# Substitutions in a nanobody against a bacterial acyl-CoA thioesterase

Target, bacterial acyl-CoA thioesterase: MSSAPFEMTVSVLSDDIDEQNHVNNTVYLRWVQEVATAHWQAVASPEAQNNIGWVVLRHEIDYKTPAAVGDQILLRTWVGKATRLTFERFTEIRRHRDGQLLSKARTLWCPINAQTSRPTRVSVEVRAQFST

Starting nanobody, numbered sequentially: QVQLVETGGGSVQAGDSLTLSCAASERIESMSSIGWYRQVPGKEREPVAALFIGSGAANYADSVEGRFTISRDNAKNTMYLRMSSLKPEDTAVYYCAAWVLRGGIFPKIYWGQGTQVTVSS

In silico complex, binder last:
């Protein structure tokens, strides 16, 4: 499975800051989910989007350096290994101005049938959506 | 469940601008993302623009970046696609789309019925 990294830029918003004056840790997971979703939206056919949903089975996330108010954030994501029912995704979260790695994540996704919500296979067709 | 209704399509000349509207039956601020697709007869529907509600980030297809702008008005429960510098190649049926979380983690896509945009040279 091979694909070019998909990139998206987001801003740190004032609402993202917790009472400790740090970006709330859940915001990093929101960014992980948003860039994964954006990647799927950009590459998947309308038929695939109608028929295939995704649920997260596991997030593994490292917090390296905090984001600050006003930062522009570069999100960079790509897919990794697939099993019968899981698809690995990697995400880097970097400060845009200097490329500083702020966080990185590994996420295991499970495809589901969008109508029934039952797990479905990571088929050749599913994998092919990410190959362009 | 979620109903999306596009308006604002029509025929224009190359170089003109046009704004499409899409009224939603559910609150836009509760959606994961919103977007626009287009379809030329004989081809598959292709993404044009998407906007993520949480971050406010927007993504555009390369062919429209710099010319099209996706936006929303939460009070009117309406999303928009402002199209400028239109080209004959932009001729298509345009569909609005919404990704709505059902059951927590997984957004489901909903489609409008489409509106025709025709750009004459």

All structures and binding changes here came from computational prediction, not from experiment.

## p.Ala57Ile

Against the starting design, p.Ala57Ile was predicted to bind far more weakly. Ala57 in CDR2 had only grazed target Met8, Thr9 and Val10. The mutant could not be placed reliably, perhaps because a branched side chain lacked room there.

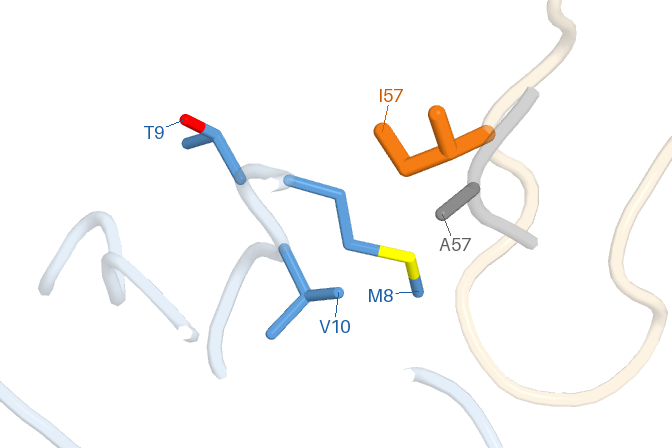
p.Ala57Ile beside target Met8, Thr9 and Val10, with the old side chain gray, the new one orange and target residues blue. Each close-up shows one of several predicted models, with close polar atoms joined by dashes; the text counts only contacts that most of the models share.

## p.Phe52Tyr

With p.Phe52Tyr, predicted binding went down. Phe52 in CDR2 had rested against target Met8, Glu34, Thr37 and Ala38, whereas tyrosine kept only Met8 and Ala38. The added hydroxyl, which is costly to bury without a partner, may have displaced the ring.

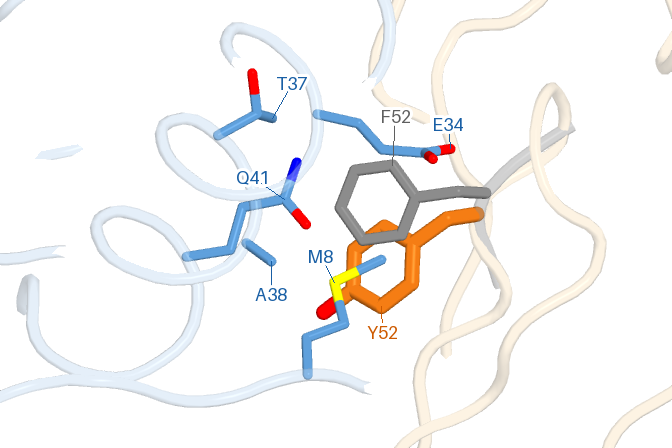
p.Phe52Tyr with target Met8, Glu34, Thr37, Ala38 and Gln41.

## p.Ser33Arg + p.Asn59Ala + p.Trp99Tyr + p.Phe106Tyr

These substitutions were expected to leave the nanobody much less able to bind. The original residues had all touched the target: Ser33 hydrogen-bonded to Gln41, Asn59 met Met8, Trp99 engaged Gln41 and Gln49, and Phe106 lay against Gly53 and Trp54. No dependable complex emerged, and no single substitution could be blamed.

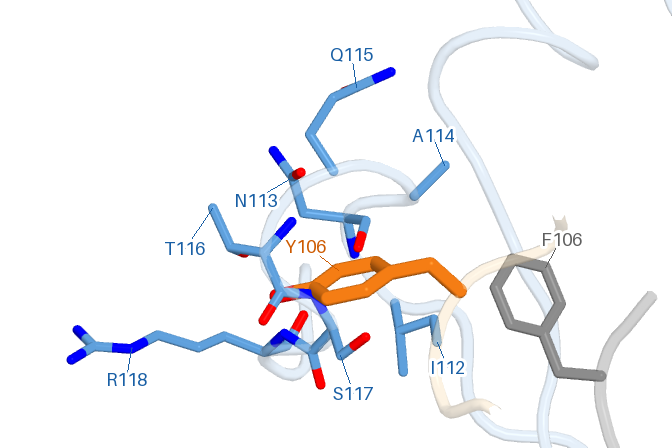
p.Phe106Tyr, overlaid on the earlier pose, near target residues Ile112 to Arg118.

## p.Pro107Leu

The p.Pro107Leu mutant was modelled as binding more tightly than the start and became the working design. Pro107 in CDR3 had made no stable contact. Leucine packed against target Thr37 and formed a backbone-to-backbone hydrogen bond with target Trp54. Proline lacks an amide hydrogen and restricts the backbone, so replacing it plausibly let the loop pair with the target strand.

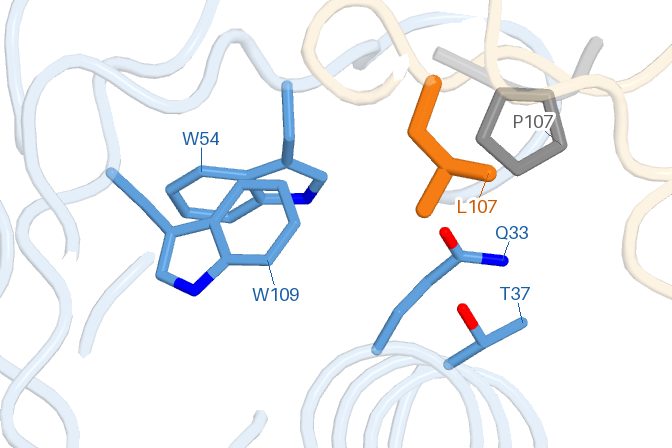
p.Pro107Leu with target Gln33, Thr37, Trp54 and Trp109.

## p.Leu107Ser

Computed binding fell with p.Leu107Ser. Serine only brushed target Gly53 and Trp54, giving up both of leucine's interactions, and binder Ile105 lost its backbone bond to target Val56. Since serine also has an amide hydrogen, removing proline was apparently not enough: nonpolar bulk probably helped seat the loop.

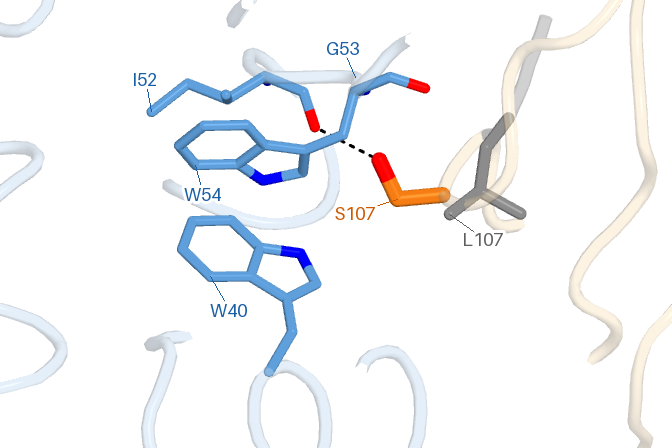
p.Leu107Ser, with the old binder overlaid on the new pose, near target Trp40, Ile52, Gly53 and Trp54.

## p.Ser55His

The p.Ser55His substitution was expected to make the nanobody a much poorer binder. Ser55 in CDR2 had hydrogen-bonded to target Glu34 through both backbone and side chain. Histidine touched target Met8 and Val10 but made neither bond, and binder Phe52 lost its packing against target Glu34 and Thr37. A small hydroxyl seemed to suit this carboxylate better than a bulky ring.

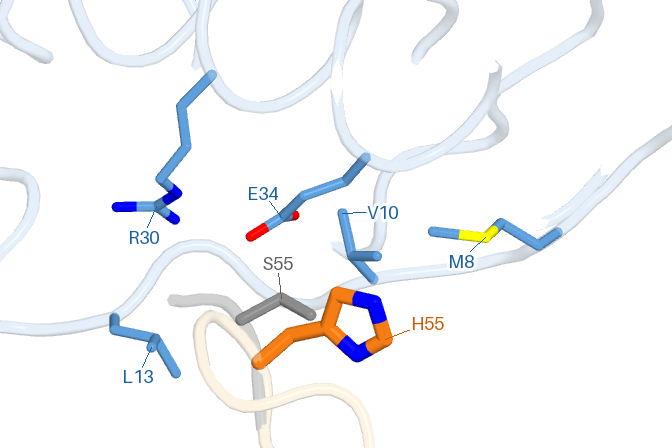
p.Ser55His with target Met8, Val10 and Glu34.

## p.Ser55Asp + p.Gly104Gln + p.Phe106Ile + p.Leu107Gln

Compared with the working design, this mutant had far weaker predicted binding. It yielded no trustworthy pose, so explanations remained tentative. Aspartate would have put a negative charge beside target Glu34. Binder Gly104 had made little contact, but Phe106 had packed against target Val55 and Ile112, and Leu107 against target Thr37, so CDR3 packing may also have suffered.

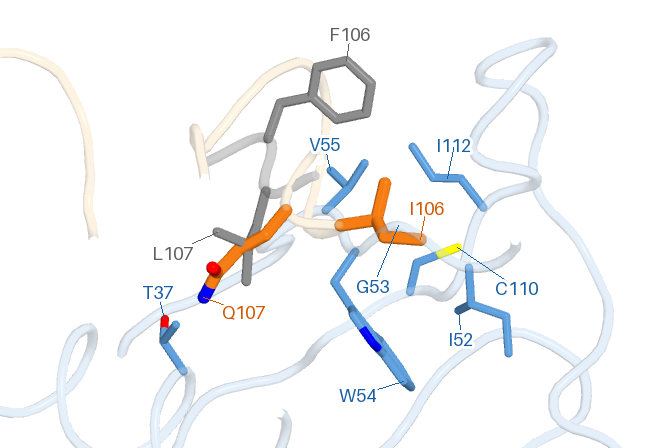
p.Phe106Ile + p.Leu107Gln, overlaid on the earlier pose, near target Thr37, Trp54, Val55 and Ile112.

## p.Phe52Tyr with Leu107 present

When p.Phe52Tyr recurred, modelled binding dropped sharply. Tyrosine hydrogen-bonded to target Gln41 instead of packing against it, and again lost target Thr37. Contacts also disappeared in CDR3, including the bond from Lys108 to the backbone of target Ala114. The new hydrogen bond apparently did not repay these losses.

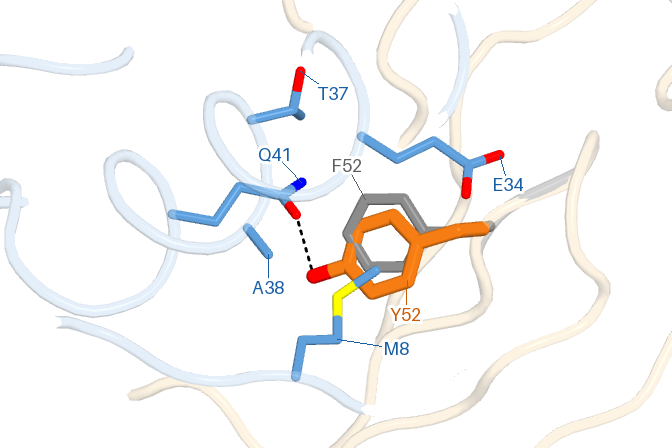
p.Phe52Tyr among target Met8, Glu34, Thr37, Ala38 and Gln41.

## p.Ser32Val

The p.Ser32Val substitution was predicted to leave the nanobody better able to bind, and it joined Leu107 in the working design. Ser32 in CDR1 had scarcely reached target Thr37, whereas valine packed against it. A nonpolar partner for threonine's methyl group may have outweighed losses elsewhere, including the bond from binder Trp99 to target Gln49.

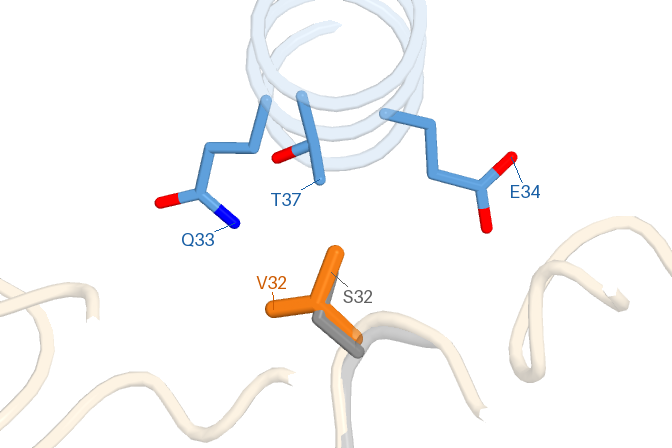
p.Ser32Val with target Gln33, Glu34 and Thr37.

## p.Ala50Leu + p.Gly54Arg + p.Trp99Pro + p.Leu107Ile

This mutant was computed to bind far more weakly than the working design. Arg54 formed a salt bridge with target Glu34 but sat near the like charge of target Arg30. Pro99 lacked tryptophan's contacts with target Trp40 and Gln49. Although Leu50 and Ile107 added packing, the pose shifted and binder Phe52 lost target Met8, Glu34 and Thr37. Any of these disturbances could have contributed.

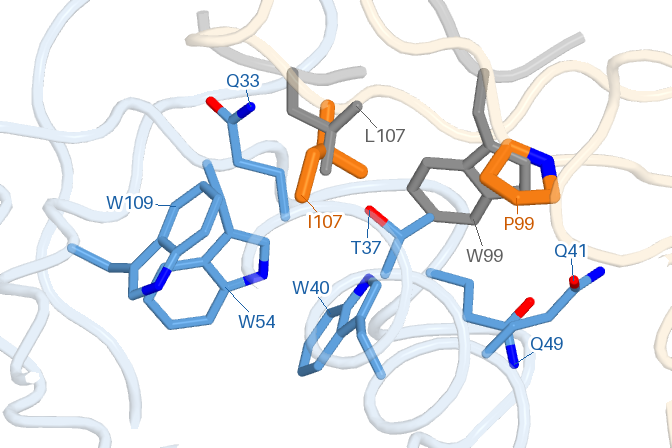
p.Leu107Ile + p.Trp99Pro with target Thr37, Trp40, Gln41, Gln49, Trp54 and Trp109.

## p.Leu107Tyr

With p.Leu107Tyr, predicted binding fell steeply. Tyrosine kept the backbone bond to target Trp54 but left target Thr37 for Gln33 and Trp109. Binder Ile105 lost its backbone bond to target Val56, as it had with Ser107, suggesting that either too much or too little bulk could disturb the strand pairing.

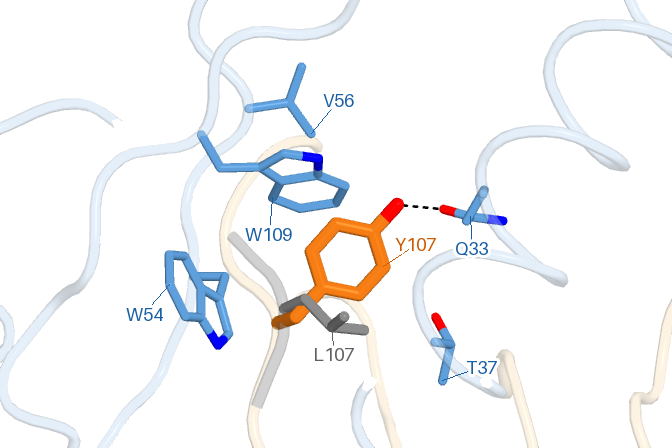
p.Leu107Tyr with target Gln33, Thr37, Trp54, Val56 and Trp109.

## p.Val32Ile + p.Gly54Phe + p.Phe106Leu + p.Ile109Ser

Together these substitutions were expected to improve binding, and all four entered the working design. Ile32 extended its packing from target Thr37 to Gln33 and Glu34. Phe54 kept glycine's backbone bond to target Glu34 while laying its ring against target Val27, Arg30 and Trp31, whose side chains offer nonpolar surface.

Leu106 retained only target Ile112, and Ser109 replaced a marginal contact with a hydrogen bond to the backbone of target Gln49. Framework Arg45 gained bonds to target Pro46 and Gln49, while Leu107 lost target Thr37. Broader coverage of the helix plausibly helped, but no substitution was tested alone.

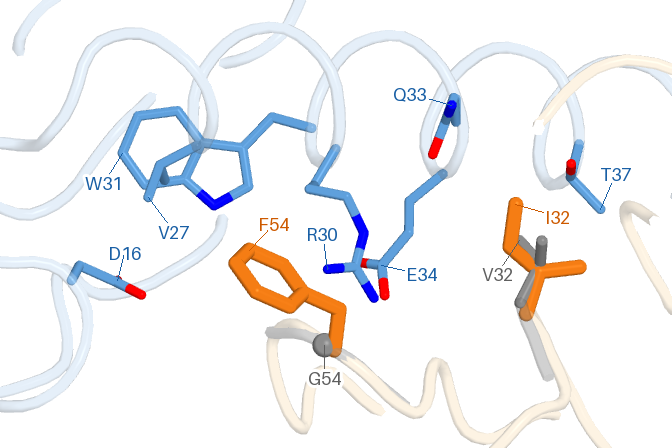
p.Gly54Phe + p.Val32Ile with target Val27, Arg30, Trp31, Gln33, Glu34 and Thr37.

## p.Ser33Ala + p.Phe52Tyr + p.Ile105Asn + p.Lys108Arg

This mutant and the working design were predicted to bind about equally, so it was not carried forward. Ala33 lost the hydrogen bond to target Gln41 while Tyr52 made one, a possible compensation. Asn105 and Arg108 preserved bonds to the target backbone at Val56 and Ala114, respectively. The contacts did not establish why Tyr52 was tolerated here.

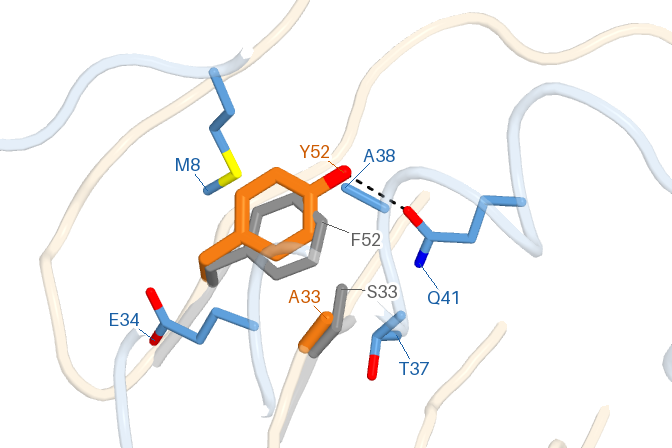
p.Phe52Tyr + p.Ser33Ala with target Met8, Glu34, Thr37, Ala38 and Gln41.

## p.Ile32Val + p.Phe52Tyr + p.Ser55Gln + p.Leu107Tyr

Modelled binding went down with this combination. Val32 hardly reached target Thr37, Tyr52 kept only target Ala38 and Gln41, and Gln55 lacked serine's backbone bond to target Glu34. Tyr107 gained contacts with target Thr37 and Trp40, apparently too little to offset the losses in CDR1 and CDR2.

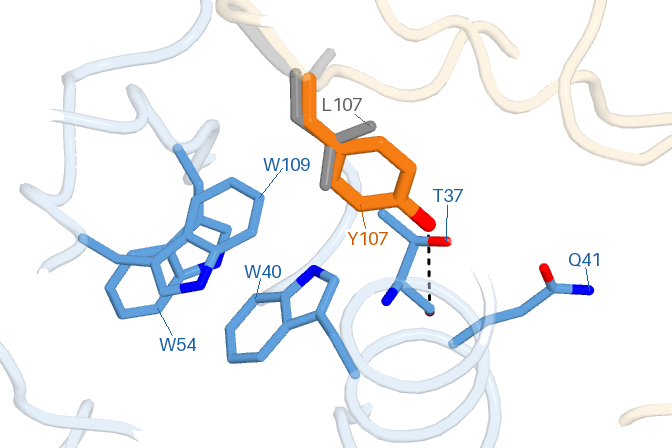
p.Leu107Tyr with target Thr37, Trp40, Gln41, Trp54 and Trp109.

## p.Trp99His + p.Leu101Tyr + p.Ile105Leu + p.Leu107Met

These CDR3 substitutions were expected to leave the nanobody less able to bind. His99 added hydrogen bonds to target Gln41 and Gln49, Tyr101 reached target Trp109, and Leu105 kept its backbone pairing. Met107 packed against target Trp40 instead of Trp54. Framework Arg45 lost its bonds to target Pro46 and Gln49, but so had it in the earlier neutral mutant, leaving the decline unexplained.

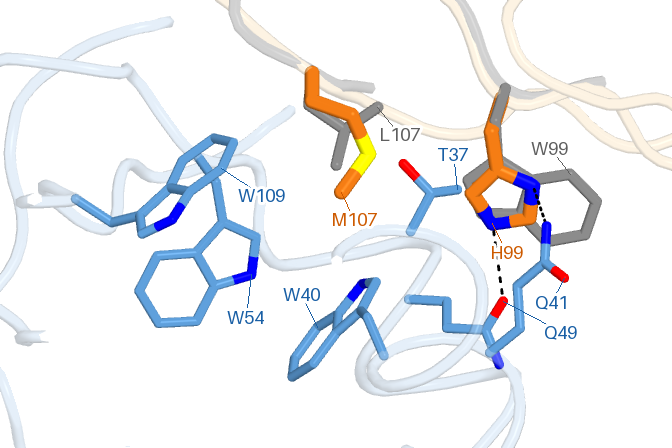
p.Trp99His + p.Leu107Met with target Thr37, Trp40, Gln41, Gln49 and Trp54.

## p.Gly104Ile

Relative to the working design, p.Gly104Ile had weaker computed binding. Neither residue made much target contact, but binder Leu101 lost its packing against target Gln33, and binder Lys108 its bond to target Ser117. Glycine may have permitted a loop shape that isoleucine resisted.

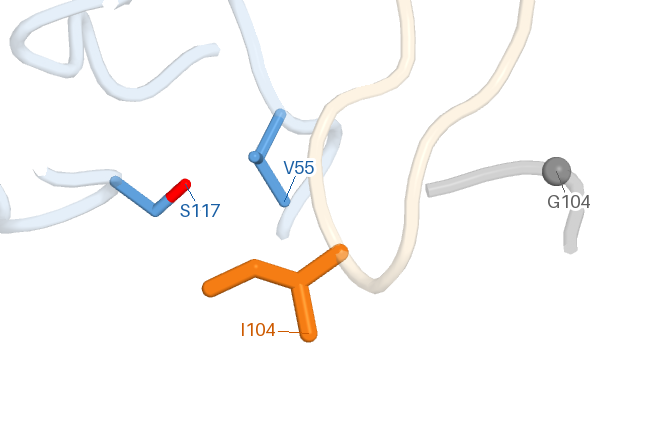
p.Gly104Ile, with the old binder overlaid on the new pose, near target Val55 and Ser117.

## The final design and the target's preferences

The best design carried p.Ser32Ile + p.Gly54Phe + p.Phe106Leu + p.Pro107Leu + p.Ile109Ser. It had a confidently modelled interface and was predicted to bind far better than the start.

Final sequence: QVQLVETGGGSVQAGDSLTLSCAASERIESMISIGWYRQVPGKEREPVAALFIFSGAANYADSVEGRFTISRDNAKNTMYLRMSSLKPEDTAVYYCAAWVLRGGILLKSYWGQGTQVTVSS

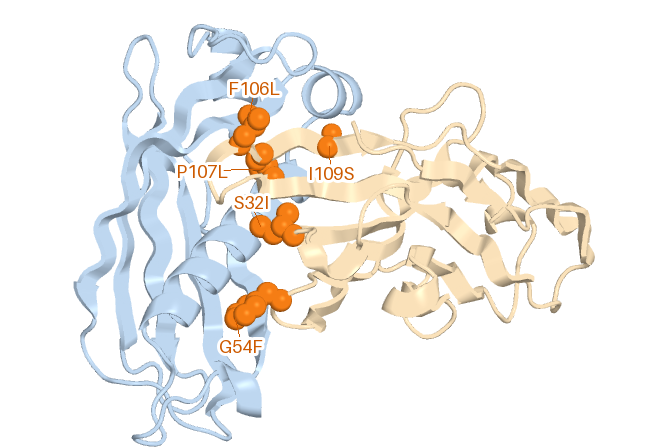
The final complex, with the target pale blue, the binder pale orange and side chains that differ from the start as orange spheres.

The predictions favored nonpolar coverage of the target helix around Glu34 and Thr37, using valine or isoleucine at binder position 32, phenylalanine at 52 and tryptophan at 99. Binder Phe54 extended that coverage, though it, Ile32, Leu106 and Ser109 were supported only as a group. Serines at binder positions 55 and 33 supplied hydrogen bonds to target Glu34 and Gln41, while framework Tyr37 and Arg45 held target Gln49.

They also favored CDR3 backbone pairing with target Trp54 and Val56, with leucine at binder position 107 and glycine at 104. As single binder substitutions, they disfavored isoleucine at 57 or 104, histidine at 55, tyrosine at 52, and proline, serine or tyrosine at 107. New polar contacts generally did not help when established packing or backbone bonds were lost alongside them.